Reading a minibinder's interface with a CesT family chaperone

A tryptophan on a β-strand, flanked by leucine-rich surface and a helix bearing an asparagine, is the landmark of this binding site. The target is a CesT family type III secretion system chaperone from an unclassified Pseudomonas, possibly just one domain of it, and the binder is a helical miniprotein of 78 residues.

Target sequence: MDMTPAGLLVREICEYLNVDVHSSDLGVVLIEKDGQQWRIDAAEIGQRLIISSDLTTLELEGFAADYYLSMNANLELMRGAWIGLGLDKVLRLYHQESLQGLIAPQVVKILERLVGLHRHIIENKI

Starting binder: SEELDELIRILRNLRKLLEDEEDRENIEELIEAIKDRDVEEFFRVQFELITRNPDPIINPILGNIGIIYYVIVKEEES

Predicted starting complex, target first:
């Protein structure tokens, strides 16, 4: 089975990070970084790399939702990352990049910023 | 509901900002999913739209719409 360009990028990212790949051959990798669990999805069809990490399970009381809604409105802090909800009721921090011309060092730099943002969001929740 | 009508209104305004016909169609699908209370379809289409369009402004707005929509639907069920 041939490796896709997305799969090759994922492999290069894992090599650059010196971490084991726990993935399918379809461009999915799970990474633990600084106590955070990160998922990187490299999709050929959309030509997108999607980086995500769990923040919390959504609680129906409005206070928690307001905090996350305000983070999405903070364009300077988020700089293109966003908080989204999945069907599993988990709020996640997301970021996406075009696969066009994307190389592993660039992804690692993005991931480092996202790790800091993730920590900021968790630590500043009231 | 007034709350869901507001979400639909926001989506219609976002559609005006999109030039790609498939992206505009995805917005229409989000609107229909809201009307139908089809939560699974909403999130499937939202993710497709976001993965097609790397917009640092639109993606957080869609994220918030999804959070708000889910809360409204679940409150209706309780």
């Amino acid at each position: 089975m041939d490796m896709t360009p997305a799969g090759l990028l994922v492999r290069e990212i894992c090599e650059y990070l010196n971490v084991d790949v726990h993935s399918s051959d379809l461009g999915v990798v799970l990474i633990e970084k600084d106590g955070q669990q990160w998922r990187i999805d490299a999709a050929e069809i959309g030509q997108r790399l999607i980086i995500s990490s769990d923040l919390t399970t959504l609680e129906l009381e409005g206070f928690a939702a307001d905090y996350y809604l305000s983070m999405n409105a903070n364009l300077e802090l988020m700089r293109g990352a966003w908080i989204g909800l999945g069907l599993d009721k988990v709020l996640r921090l997301y970021h996406q990049e075009s696969l066009q011309g994307l190389i592993a060092p660039q992804v690692v730099k993005i991931l480092e910023r996202l790790v800091g943002l993730h920590r900021h969001i968790i630590e500043n929740k009231i | 509901s007034e709350e869901l009508d507001e979400l639909i209104r926001i989506l219609r305004n976002l559609r005006k900002l999109l030039e790609d016909e498939e992206d505009r169609e995805n917005i229409e699908e989000l609107i229909e999913a809201i009307k139908d209370r089809d939560v699974e379809e909403f999130f499937r289409v939202q993710f497709e739209l976001i993965t097609r369009n790397p917009d640092p402004i639109i993606n957080p707005i869609l994220g918030n719409i999804g959070i708000i929509y889910y809360v409204i639907v679940k409150e209706e069920e309780s």

All structures and changes in binding described here are computed, and none has been checked by experiment. The binder meets the site mainly through its third and fourth helices. Every mutation is in the binder, and each variant is built on and compared with the working design, the best one so far.

What does I68Y/E75D, a pair of mutations in helix 4, do? Predicted binding is much weaker. The binder's I68 rests against target L69, whereas tyrosine finds no lasting partner, and position 75 has none with either side chain. A long, polar-tipped ring may fit the leucine poorly, though the two mutations cannot be separated.

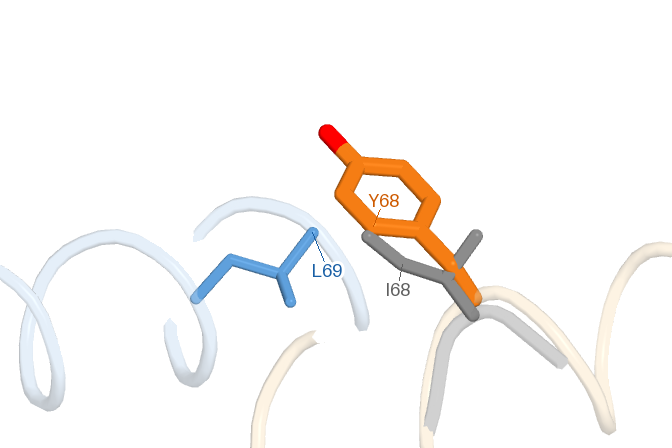
I68Y is shown beside target L69, with the old side chain gray, the new one orange and the target blue. Each close-up shows one of several predicted models, with close polar atoms joined by dashes; the text follows the consensus of the predictions, so the two can differ.

How does I50V/G63D, spanning helices 3 and 4, fare? It gives far weaker predicted binding. The binder's I50 lies against target W82 and makes a backbone hydrogen bond to target Q96, while its G63 grazes target N72 and I83. The variant cannot be placed reliably, so its contacts are unknown. Valine may cover less of the tryptophan, or aspartate may force a charge into a tight space.

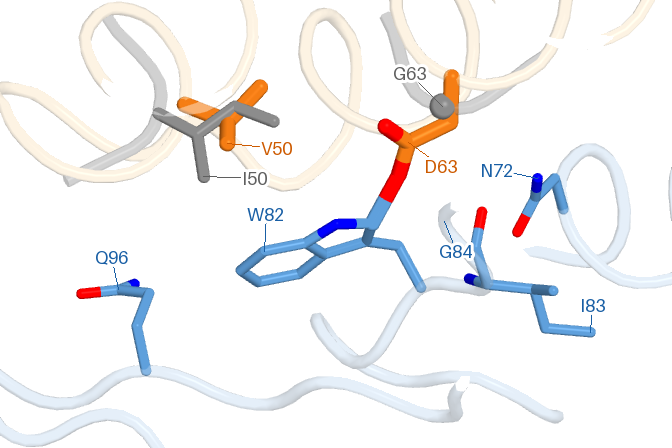
I50V and G63D appear with target N72, W82, I83 and Q96.

What follows from E40A/Y70Q, in the same two helices? Predicted binding is weaker. Alanine only brushes target L87, which the binder's E40 leans on. At position 70, glutamine keeps tyrosine's contacts with target L58 and L85 but loses target K89. Both mutations give up nonpolar surface, a plausible cost.

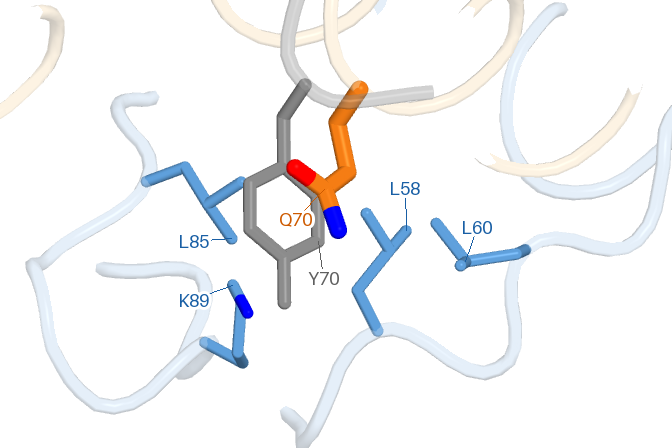
Y70Q is drawn with target L58, L85 and K89.

How does N64M/E75V in helix 4 compare? The predicted binding is considerably weaker. The binder's N64 nestles against target L69 and N72, hydrogen bonding to the backbone of the first and also to the second. Methionine keeps the packing but neither bond, and position 75 still has no steady partner. The lost bonds are the likelier cause.

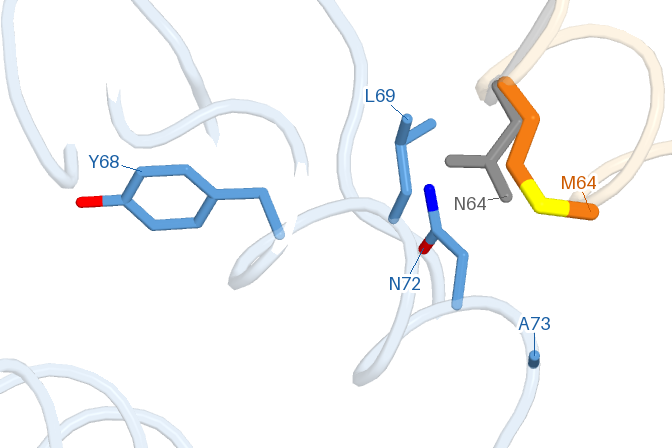
N64M is shown with target L69 and N72.

What about N64A alone? Predicted binding is much weaker. Alanine forms neither hydrogen bond and scarcely reaches target L69 and N72. This single mutation shows that the asparagine matters, and since alanine favors helices, the loss probably arises at the interface.

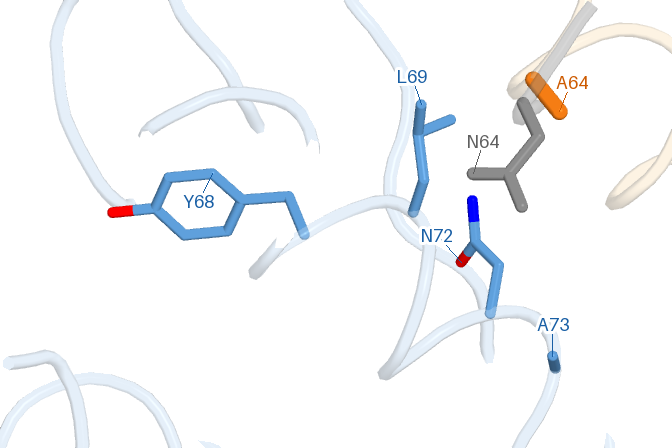
N64A appears beside target L69 and N72.

What is the effect of Y70I/E75S, further along helix 4? This variant has far weaker predicted binding. Isoleucine meets target L58 and L85 but, like glutamine, misses target K89, and the binder's E40 slips off target L87. Tyrosine's long ring may be what spans this patch. Serine at 75 makes no steady contact, although it could affect the helix itself.

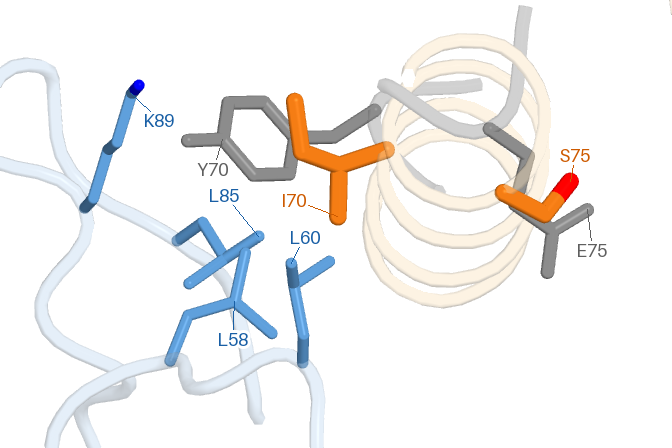
Y70I and E75S are shown with target L58, L85 and K89.

How do the helix 4 neighbors I67T/I68F perform? Predicted binding becomes much weaker. Both binder isoleucines sit against target L69, and I67 also reaches target L91. No dependable binding arrangement emerges for the variant. A hydroxyl among the leucines or an oversized ring beside them could be responsible.

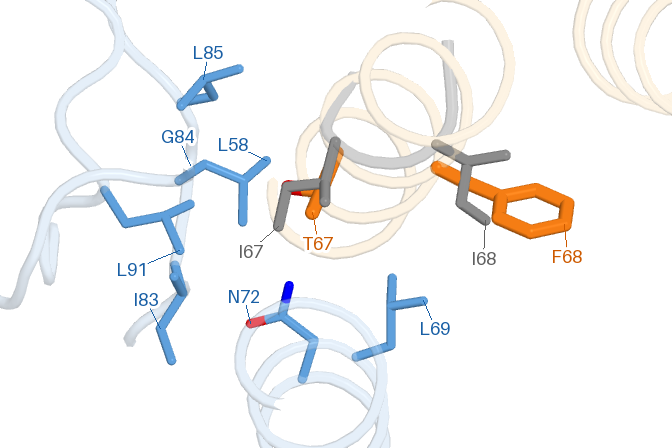
I67T and I68F appear with target L69 and L91.

What does P60S, early in helix 4, do? Predicted binding is stronger, and the mutation enters the working design. Proline contacts target N72 and W82. Serine keeps only the former, while the binder's P56 settles against target G80. Removing proline's rigid ring may let the beginning of the helix seat itself better.

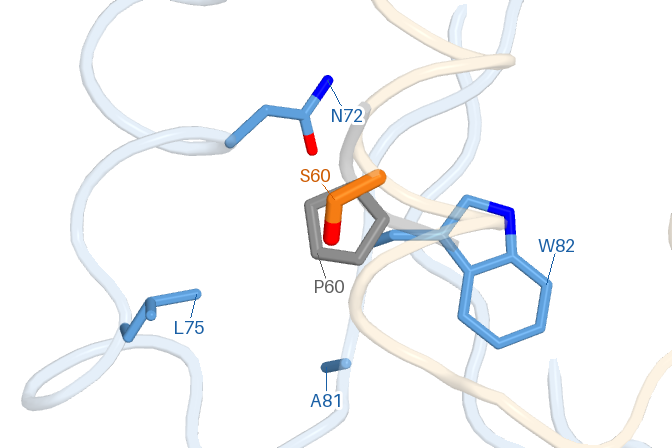
P60S is drawn with target N72 and W82.

How does E40I/N64F fare on this new background? Its predicted binding is far weaker. The mutations replace the binder's glutamate against target L87 and its asparagine bonded to target L69 and N72, and the resulting complex is too uncertain to read. Phenylalanine is bulky and cannot make those bonds, which could suffice, though isoleucine may contribute.

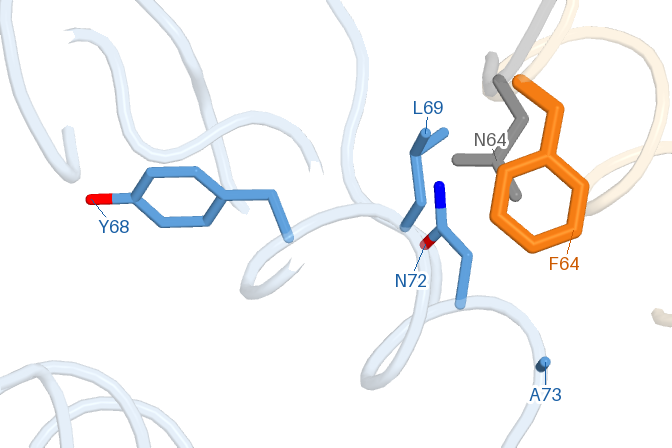
N64F is shown with target L69 and N72.

What happens with N64H/I67M in helix 4? Predicted binding is much weaker, with no reliable placement on the target. Histidine can hydrogen bond, but its ring may not fit where asparagine does. Methionine meanwhile replaces a branched side chain that, in the working design, fits against target F63, L69 and L91. Either mutation could be at fault.

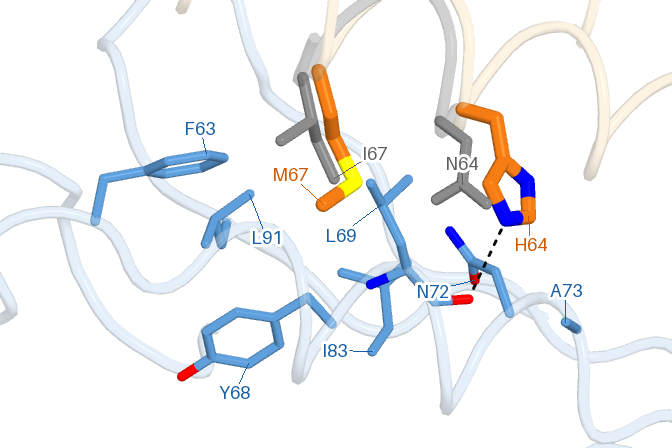
N64H and I67M appear with target F63, L69, N72 and L91.

What does N59T, early in helix 4, change? It makes predicted binding weaker. Threonine lies against target W82 just as asparagine does, but the surroundings shift. The binder's T51 leaves target I50, and its N53 loses a backbone hydrogen bond to target Q96. In return, binder F47 meets target I50 and Y94, and binder S60 swaps packing on target N72 for a bond to its backbone. These mixed changes offer no clear explanation, though threonine's branching next to the backbone may suit the helix poorly.

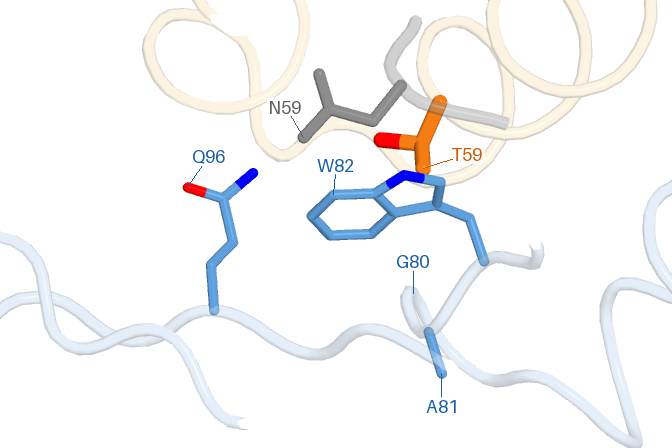
N59T is drawn with target W82 and Q96.

How does E40V/P54D, in helix 3 and the following loop, compare? Predicted binding is weaker. Aspartate forms a salt bridge with target R48, which proline only skims, but valine nearly loses target L87. The binder's S60 and I67 also part from target N72 and F63, respectively, while its F47 gains target Y94 and its T51 a backbone bond to target R48. The new polar links apparently fail to repay the lost packing, or the loss of proline's loop stiffness.

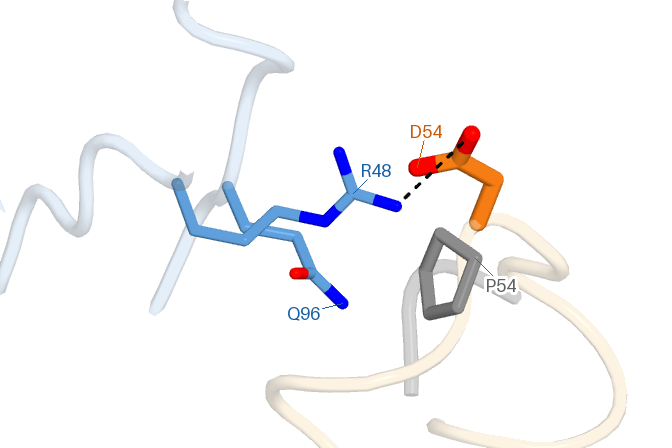
P54D appears with target R48 and Q96.

What comes of L4R/S60R, in helices 1 and 4? Predicted binding is about the same, so the working design stands. Position 4 has no steady target contact either way. Serine at 60 rests on target N72, whereas arginine also lies along target M78 and W82 and hydrogen bonds to the backbone of target N72, R79 and A81. Other contacts come and go, with target L87 and F63 losing partners. Those losses, or the cost of immobilizing a flexible arginine, may cancel the gains.

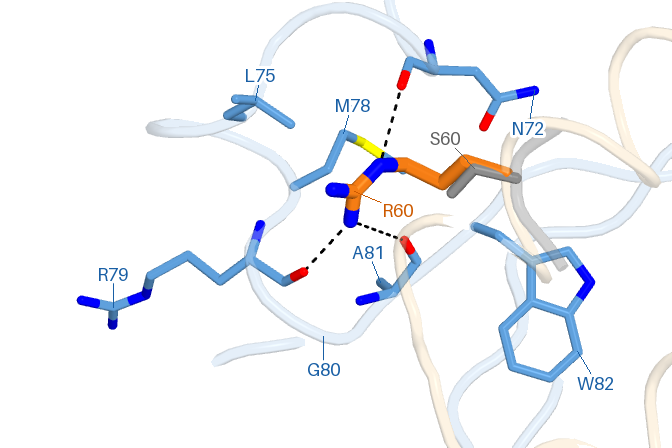
S60R is shown with target N72, M78, R79, A81 and W82.

What does N64L do on its own? It yields much weaker predicted binding and no trustworthy arrangement of the complex. Leucine is close to asparagine in shape but cannot make its hydrogen bonds to target L69 and N72. This suggests that filling the space is not enough.

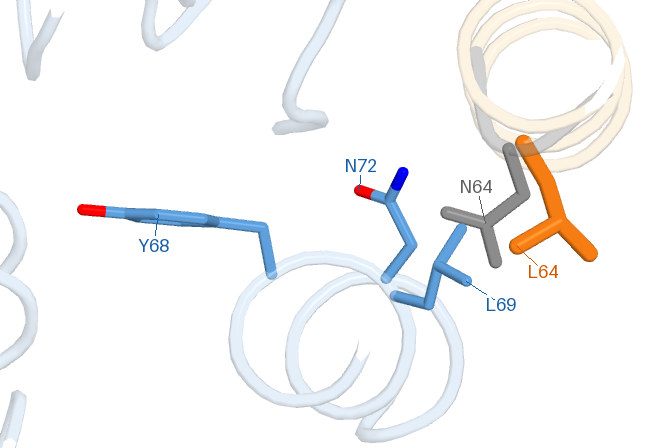
N64L is drawn beside target L69 and N72.

How does G63A/V71L in helix 4 fare? Predicted binding is stronger, and both mutations are carried forward. Glycine only grazes target N72, I83 and G84, whereas alanine packs against target W82. Leucine at 71 trades valine's contact with target F63 for one with target L58. Binder F47 gains target Y94, though binder N53, P56 and N59 loosen their hold. Both new residues favor helices and add nonpolar surface, so either may account for the gain.

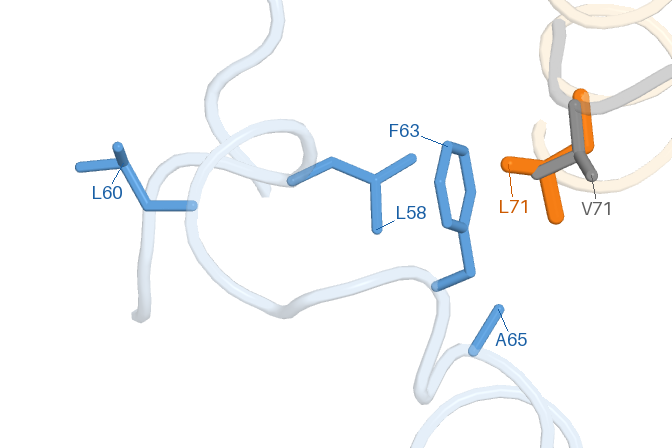
V71L appears with target L58 and F63.

What is the result of N53V/N59L, in the loop and helix 4? The predicted binding is stronger, and the pair joins the working design. Beforehand, both binder asparagines merely brush target Q96. Valine at 53 restores the backbone hydrogen bond to it, and leucine at 59 lies against target W82. Binder P56 regains target G80, while binder F47 and A63 lose their packing. Leucine plausibly suits both the helix and the tryptophan's flat face, but its share cannot be isolated.

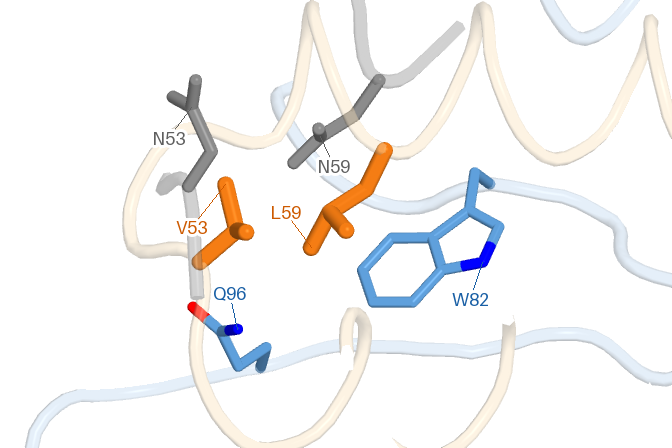
N53V and N59L are shown with target W82 and Q96.

What does F43L/N64S, in helices 3 and 4, do? Predicted binding is essentially unchanged, and the variant is not kept. Leucine retains phenylalanine's contacts with target L85 and L87 and adds target K89. Serine keeps the hydrogen bond to target N72 but loses the packing and the bond to target L69. Binder S60 bonds to the backbone of target N72, binder A63 regains target W82, and binder K74 leaves target L60. A small polar residue may therefore serve at 64, although F43L could be masking a cost.

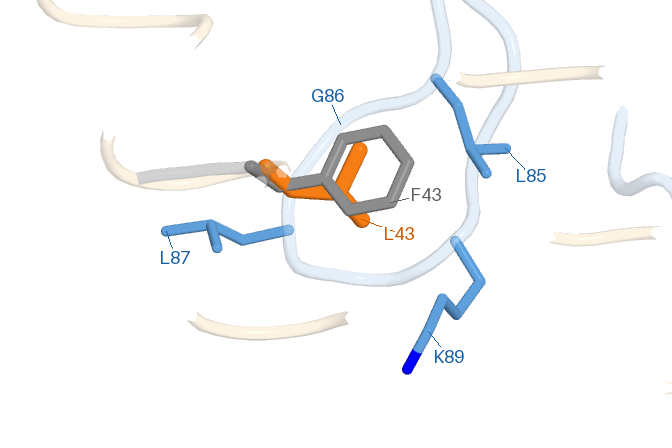
F43L is drawn with target L85, L87 and K89.

The best design overall carries N53V/N59L/P60S/G63A/V71L. Its predicted binding is far stronger than that of the starting binder, and its interface is modelled with confidence.

Final binder: SEELDELIRILRNLRKLLEDEEDRENIEELIEAIKDRDVEEFFRVQFELITRVPDPIILSILANIGIIYYLIVKEEES

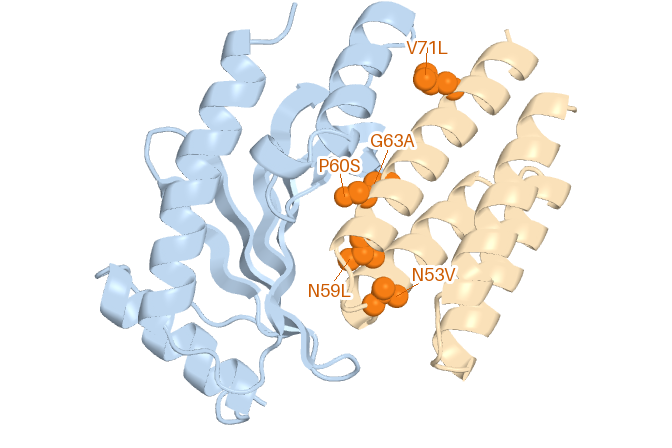
The final complex shows the target in pale blue, the binder in pale orange and the mutated side chains as orange spheres.

The predictions favor a binder that surrounds a small polar anchor with well-fitted nonpolar side chains. The anchor is binder position 64, where asparagine hydrogen bonds to target N72 and the backbone of target L69. Serine is tolerated there alongside F43L, but nonpolar residues and histidine are best avoided. Around it, the favored binder residues are isoleucines at 67 and 68 against target L69, tyrosine at 70 across target L58, L85 and K89, and leucine at 71 against target L58.

Target W82 is best covered, in these predictions, by binder I50 and L59, with backbone bonds from binder positions 50 and 53 to target Q96. Serine is preferred to proline at binder position 60, and alanine suits 63. Target L85 and L87 call for phenylalanine or perhaps leucine at binder position 43, with glutamate retained at 40. The predictions also caution, mostly through paired mutations, against rings at binder position 68, threonine at 59 or 67, aspartate at 63, and gaining polar contacts at the expense of existing packing.